Shaping a minibinder against a DUF1330 domain-containing protein

The target is a DUF1330 domain-containing protein from Gordonia rubripertincta.

Its sequence: MSIYFIAIIHSVHNAEMQAEYGRLAIPHLATTEAEQLAAALAKTGEAGRIYELNPSLVDYGIQPLEMLEGDVAEGMSLIKFPNRKAFEDWYYSDEYKEALAVRLQGSNVQAFVVEGTD

The starting binder: SENLKKIIEESLEQMDKMPGISPKARKFAVAQFMSQLMYVKDEELREEIKKKLEEFLEEIKKIEQ

This is the structural model for those sequences.
């Protein structure tokens, strides 16, 4: 059964900590069986400005977030793991614990997982 | 601010050394760092980082050909 990890980014208040999280987490995630299925940033405010400055962002996997209802989110990420063991090996690893501690200092994120129906 | 540039450059250089990293994953990393530019208020620093990220993207595109 696939496991889908979903993160909702509500705000980033320390860009250096968010970048340091990326330095730690992105190469680490790339060593796993994970697949980044989607990532998005809001089309308005500061995030909307980045799409004006970098119109090719969508070609590299970051799509404009289309809010339909509810509180506004600044971004999201959807990551697929092939099974629960693969997800748990990543999420509970010492490497991710270090990255998570950094991320918690730089952003407000809601993260959760769900089992797929495959 | 200067730290942000250093963090981004070190991360991308590290990924260049990883033989199992796909071009798609590398482009996504660049895009993620490009998204951080919205928090850089210093216009000169922002443009400098953007230029570096664009250079990295061009290298990845050449590899895909």
């Amino acid at each position: 059964m696939s496991i889908y990890f979903i993160a909702i980014i509500h705000s980033v208040h320390n860009a250096e900590m968010q970048a340091e999280y990326g330095r730690l987490a992105i190469p680490h995630l790339a060593t796993t069986e994970a697949e980044q299925l989607a990532a998005a940033l809001a089309k308005t405010g500061e995030a909307g400005r980045i799409y004006e400055l970098n119109p090719s962002l969508v070609d590299y996997g970051i799509q404009p977030l289309e809010m339909l209802e509810g509180d506004v989110a600044e971004g999201m990420s959807l990551i697929k793991f092939p099974n629960r063991k693969a997800f748990e090996d990543w999420y509970y690893s010492d490497e991710y614990k270090e990255a998570l501690a950094v991320r918690l200092q730089g952003s407000n994120v809601q993260a959760f997982v769900v089992e797929g129906t495959d | 601010s200067e730290n942000l540039k250093k963090i981004i450059e070190e991360s991308l250089e590290q990924m260049d050394k990883m033989p199992g990293i796909s071009p798609k994953a590398r482009k996504f990393a660049v895009a993620q760092f490009m998204s951080q530019l919205m928090y850089v208020k210093d216009e000169e620093l922002r443009e400098e980082i953007k230029k570096k990220l664009e250079e990295f993207l061009e290298e990845i595109k050449k590899i895909e050909q």

Every structure and effect here is computed, and none has been confirmed by experiment.

Our first candidate carries I8F, and the binder is now predicted to bind more readily. I8, in the binder's first helix, has no steady contact, whereas F8 reaches the target's A19. An alanine leaves room on a helix surface, and the larger ring plausibly fills it. The binder's E10 also gains a salt bridge to the target's R23. This design becomes the incumbent, the best so far.

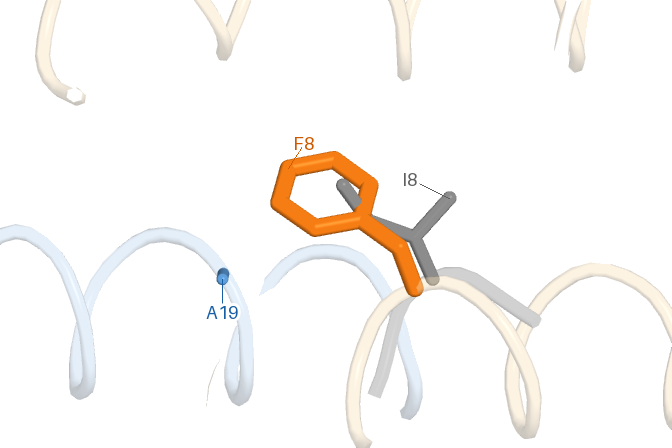
I8F beside the target's A19, with the old side chain gray, the new one orange and target residues blue. Dashes in these pictures mark polar contacts in a single prediction; a bond that most other predictions lack is treated as absent in the text.

Next comes L4F, and predicted affinity worsens. In the same helix, L4 rests against the target's E16, while F4 spreads across A15, E16 and A19. But the binder's F8 loses its hold on A19, so the rings may be competing for one patch. We keep leucine.

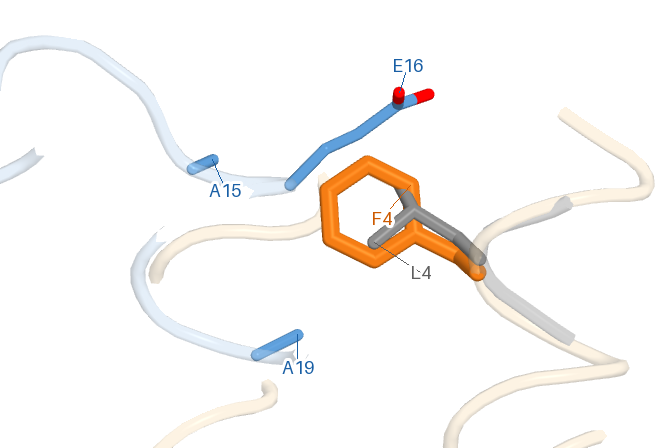
L4F with the target's A15, E16 and A19.

F28M and F33Y together, both in the second helix, make for an essentially unchanged binder in the prediction. F28 touches the target's Q36, G61 and I62, and methionine retains only Q36. F33 touches the target's I26 and P27, and tyrosine retains I26. Both changes could be neutral, or they could cancel. The incumbent stays.

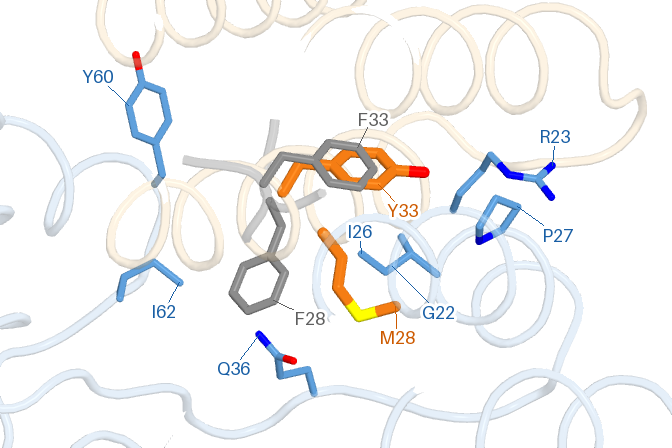
F28M and F33Y with the target's I26, P27, Q36 and I62.

What F33Y alone does to predicted binding is improve it. The ring again keeps the target's I26 and lets go of P27, while the binder's I7 picks up the target's E20. The new hydroxyl shows no hydrogen bond to the target, so the contacts leave the gain unexplained. We carry Y33 forward, and can infer that F28M was offsetting it.

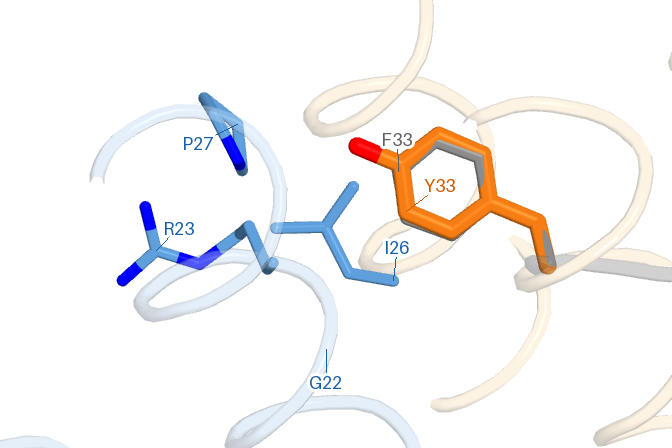
F33Y with the target's G22, R23, I26 and P27.

With I21L and M38L, the binder is predicted to hold the target about as firmly as before. In the loop after the first helix, either residue at 21 touches the target's A30. In the second helix, L38 keeps the target's E46, A47 and I50 but loses L41 and E74, which the longer methionine reaches. These conservative swaps seem tolerated as a pair, and neither is kept.

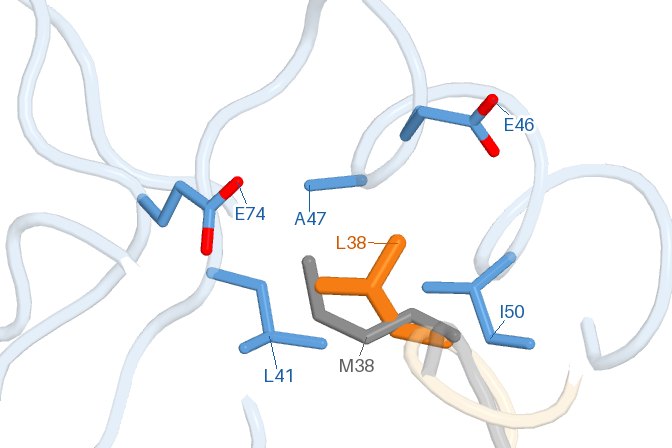
M38L with the target's L41, E46, A47, I50 and E74.

Now take R46E, in the third helix, which is expected to make the binder engage more readily. The binder's R46 sits near the target's R49, positive against positive. Glutamate turns that into a salt bridge, although it also lies near the target's own negative E46. The trade appears worthwhile, and this is our new incumbent.

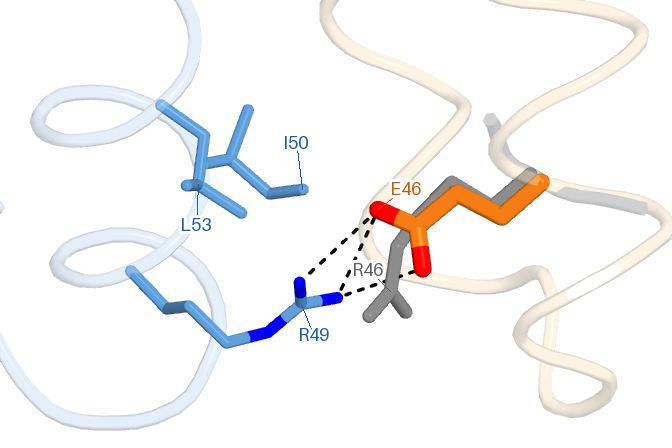
R46E with the target's R49, I50 and L53.

We then have F28M by itself, and computed affinity falls. The phenylalanine spans the target's Q36, A39, G61 and I62, while methionine manages only Q36. A broad, rigid ring probably covers this surface better than a flexible chain. That agrees with our earlier inference, and F28 stays.

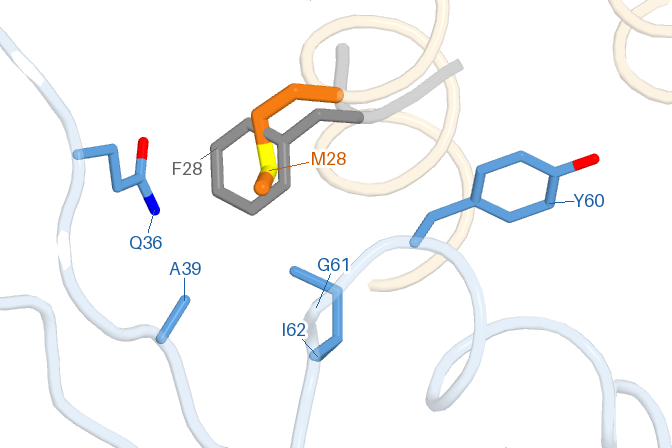
F28M with the target's Q36, A39, G61 and I62.

Pairing F28M with S35M makes for a worse predicted binder. M28 touches the target's L29 and Q36 but again gives up A39, G61 and I62. Further along the second helix, M35 adds the target's I62 to the L41 contact that serine makes. The bridge from the binder's E10 to the target's R23 disappears. Since F28M is unfavorable alone, we cannot blame S35M, but we keep neither.

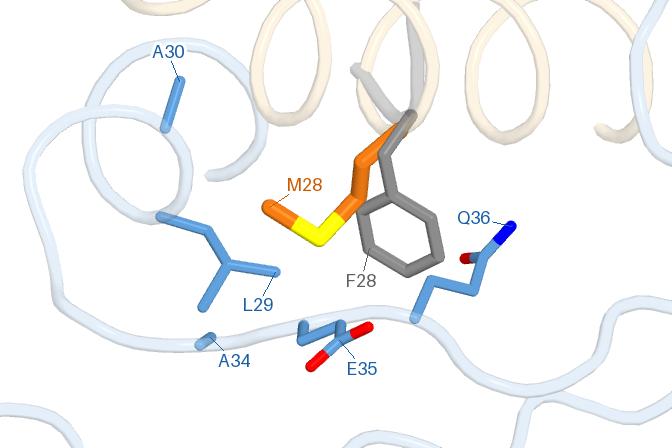
F28M with the target's L29, A34, E35 and Q36, the old binder laid onto the new pose.

What V30I does to modelled binding is reduce it sharply. Neither side chain, here in the second helix, steadily touches the target, and the only contact lost is between the binder's I7 and the target's E20. That hardly explains the drop. Perhaps the added bulk disturbs the binder's own packing. Valine remains.

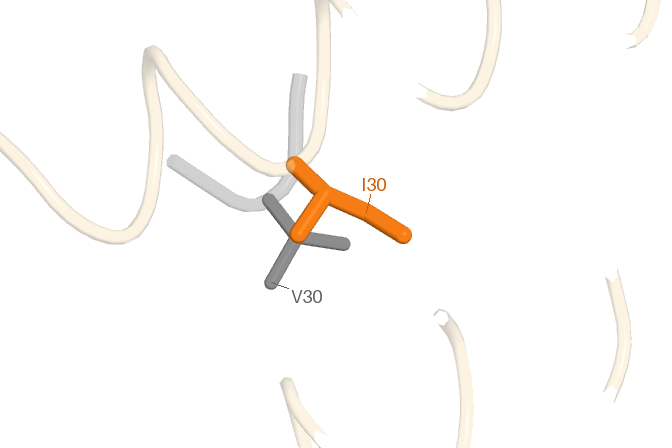
V30I, with no target residue close enough to be drawn.

With Y33L, the binder is predicted to hold on far less firmly. Leucine touches the target's I26 just as tyrosine does, so the contacts say little. Since phenylalanine is also workable here, the likely requirement is an aromatic ring, with tyrosine preferred. We retain Y33.

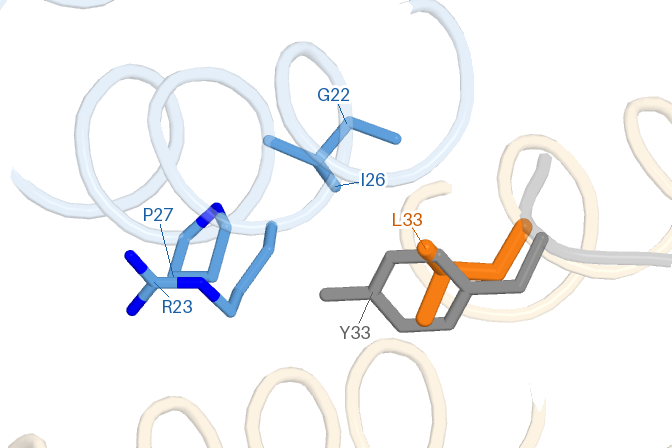
Y33L with the target's G22, R23, I26 and P27.

Bring in I7Y and K27F, and the binder is expected to bind far less readily. In the incumbent, I7 lies against the target's A19, E20 and R23, and K27, in the second helix, against Y60. The candidate cannot be placed reliably on the target, so we have no new contacts to read. Either ring could be responsible, and both are dropped.

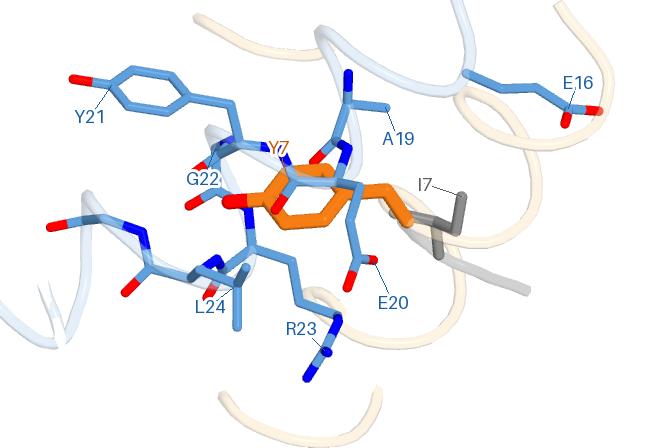
I7Y with the target's A19, E20 and R23, the variant laid onto the earlier design's pose.

Next are N3R and S35M, and predicted affinity improves. In the first helix, N3 hydrogen-bonds to the target's E16, and arginine makes that a salt bridge. Where S35 touches the target's L41, methionine extends across A39, L41 and I62, a hydrophobic patch well suited to it. The pose shifts, and the binder's K24 gains a salt bridge to the target's E35. We cannot divide the credit, and both changes enter the incumbent.

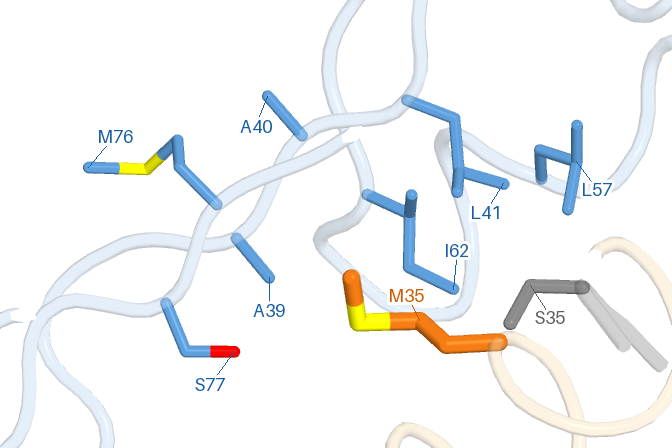
S35M with the target's A39, L41, L57 and I62.

L53V, in the third helix, makes for a much worse binder in the model. L53 only grazes the target's Y60, and valine has no steady contact. The binder's A31 also loses Y60, and its M34 loses the target's I62. Valine is shorter and less comfortable in a helix, so it may weaken the support behind the binding face. Leucine stays.

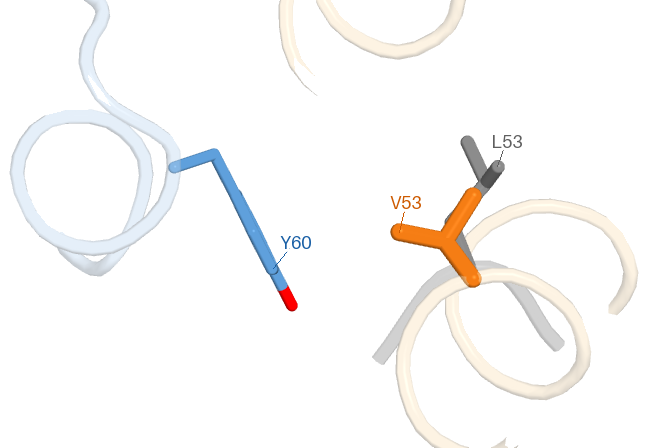
L53V near the target's Y60.

What M35W does to predicted binding is cut it steeply. Tryptophan keeps the target's L41 and reaches I9, but abandons A39 and I62. The pose moves, and the binder's L4 loses the target's A15. This site seems to accept serine or a flexible methionine more easily than a bulky double ring. We keep M35.

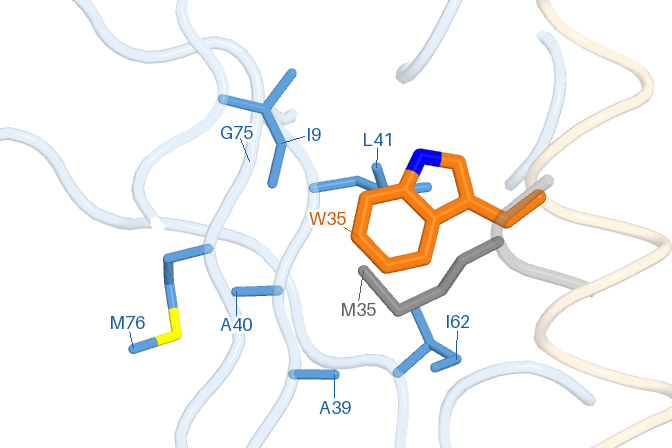
M35W with the target's I9, A39, L41 and I62.

With A31S, the binder is predicted to grip less firmly. A31, in the second helix, sits against the target's Y60. Serine hydrogen-bonds to the backbone of Y60 and to the target's Q36, but the binder's M35 loses the target's A39, and its Y39 loses L41. The new bonds may not repay the lost packing and the cost of taking a hydroxyl out of water. Alanine remains.

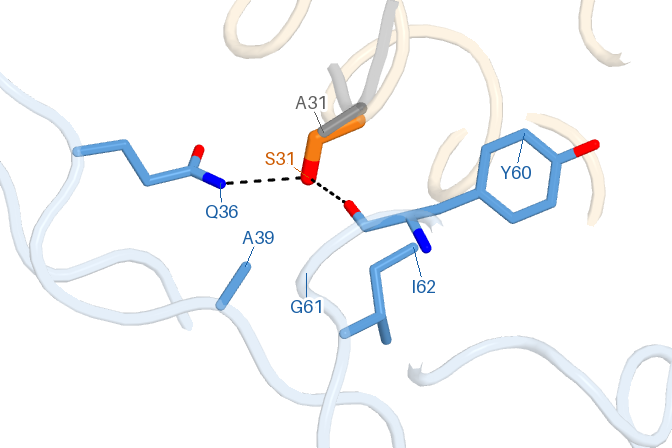
A31S with the target's Q36, Y60 and I62.

Try L4M, and the binder is expected to bind much less readily. Both side chains touch the target's A15 and E16, so local contacts do not explain it. Farther away, the binder's F28 loses the target's A34 and E35. With phenylalanine also unfavorable, leucine's compact, branched shape may be what seats this helix, and we keep it.

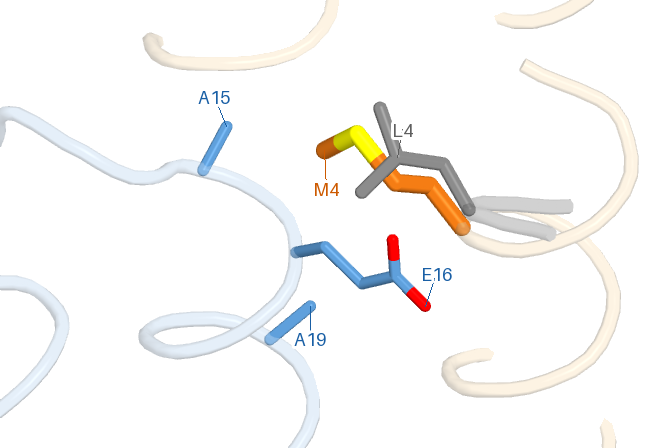
L4M with the target's A15, E16 and A19.

Now come S1I and I7V, and computed affinity drops sharply. S1, at the binder's tip, only brushes the target's E16, while I7 lies against A19 and R23. The model finds no trustworthy placement for this candidate. Both candidates that alter I7 end this way, which suggests it matters, but each carries another change. The incumbent stands.

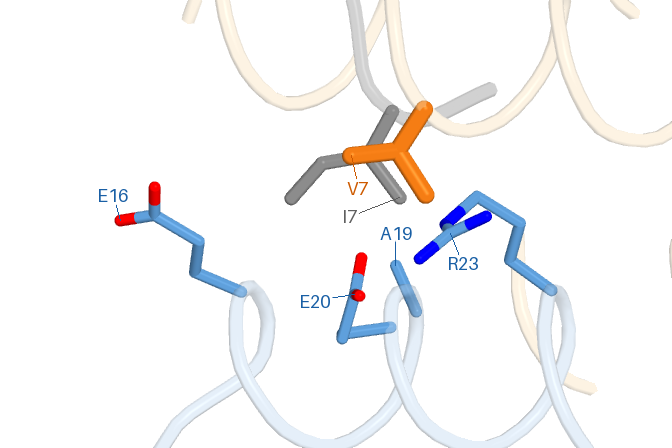
I7V with the target's E16, A19, E20 and R23.

The best design overall therefore carries N3R, I8F, F33Y, S35M and R46E. It is predicted to bind far better than the start, and its modelled interface is confident.

Its sequence: SERLKKIFEESLEQMDKMPGISPKARKFAVAQYMMQLMYVKDEELEEEIKKKLEEFLEEIKKIEQ

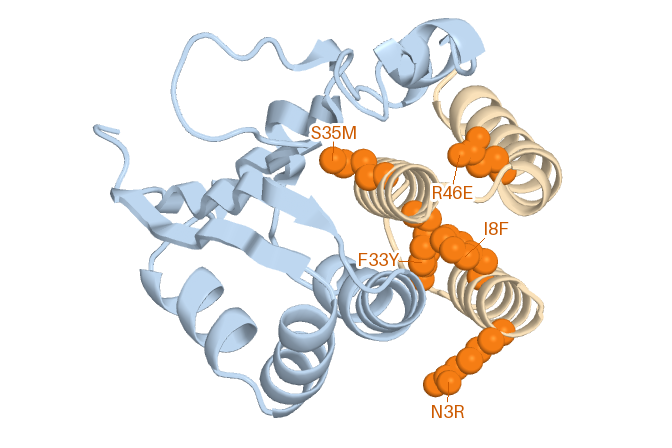
The final complex, with the target pale blue, the binder pale orange and side chains that differ from the start as orange spheres.

So what does this target want? Along its helix from A15 to R23, the predictions favor leucine at binder position 4, phenylalanine at 8 and probably isoleucine at 7. From the binder's second helix, they favor a phenylalanine at 28 by the target's Q36, a small alanine at 31 against Y60, and tyrosine at 33 on I26. Methionine at 35 suits the target's A39, L41 and I62, though its gain comes only alongside arginine at 3.

Around that core, the predictions favor complementary charges, with the binder's R3, E10 and K24 facing the target's E16, R23 and E35. They also favor glutamate at binder position 46, near the target's R49, although that bridge does not appear in every model, including the final one.

They disfavor losing the rings at binder positions 28 and 33, swapping leucine at 4, putting tryptophan at 35 or adding a hydroxyl at 31. They also favor leaving the binder's V30 and L53 alone, since even modest changes to these lightly engaged residues bring large predicted losses.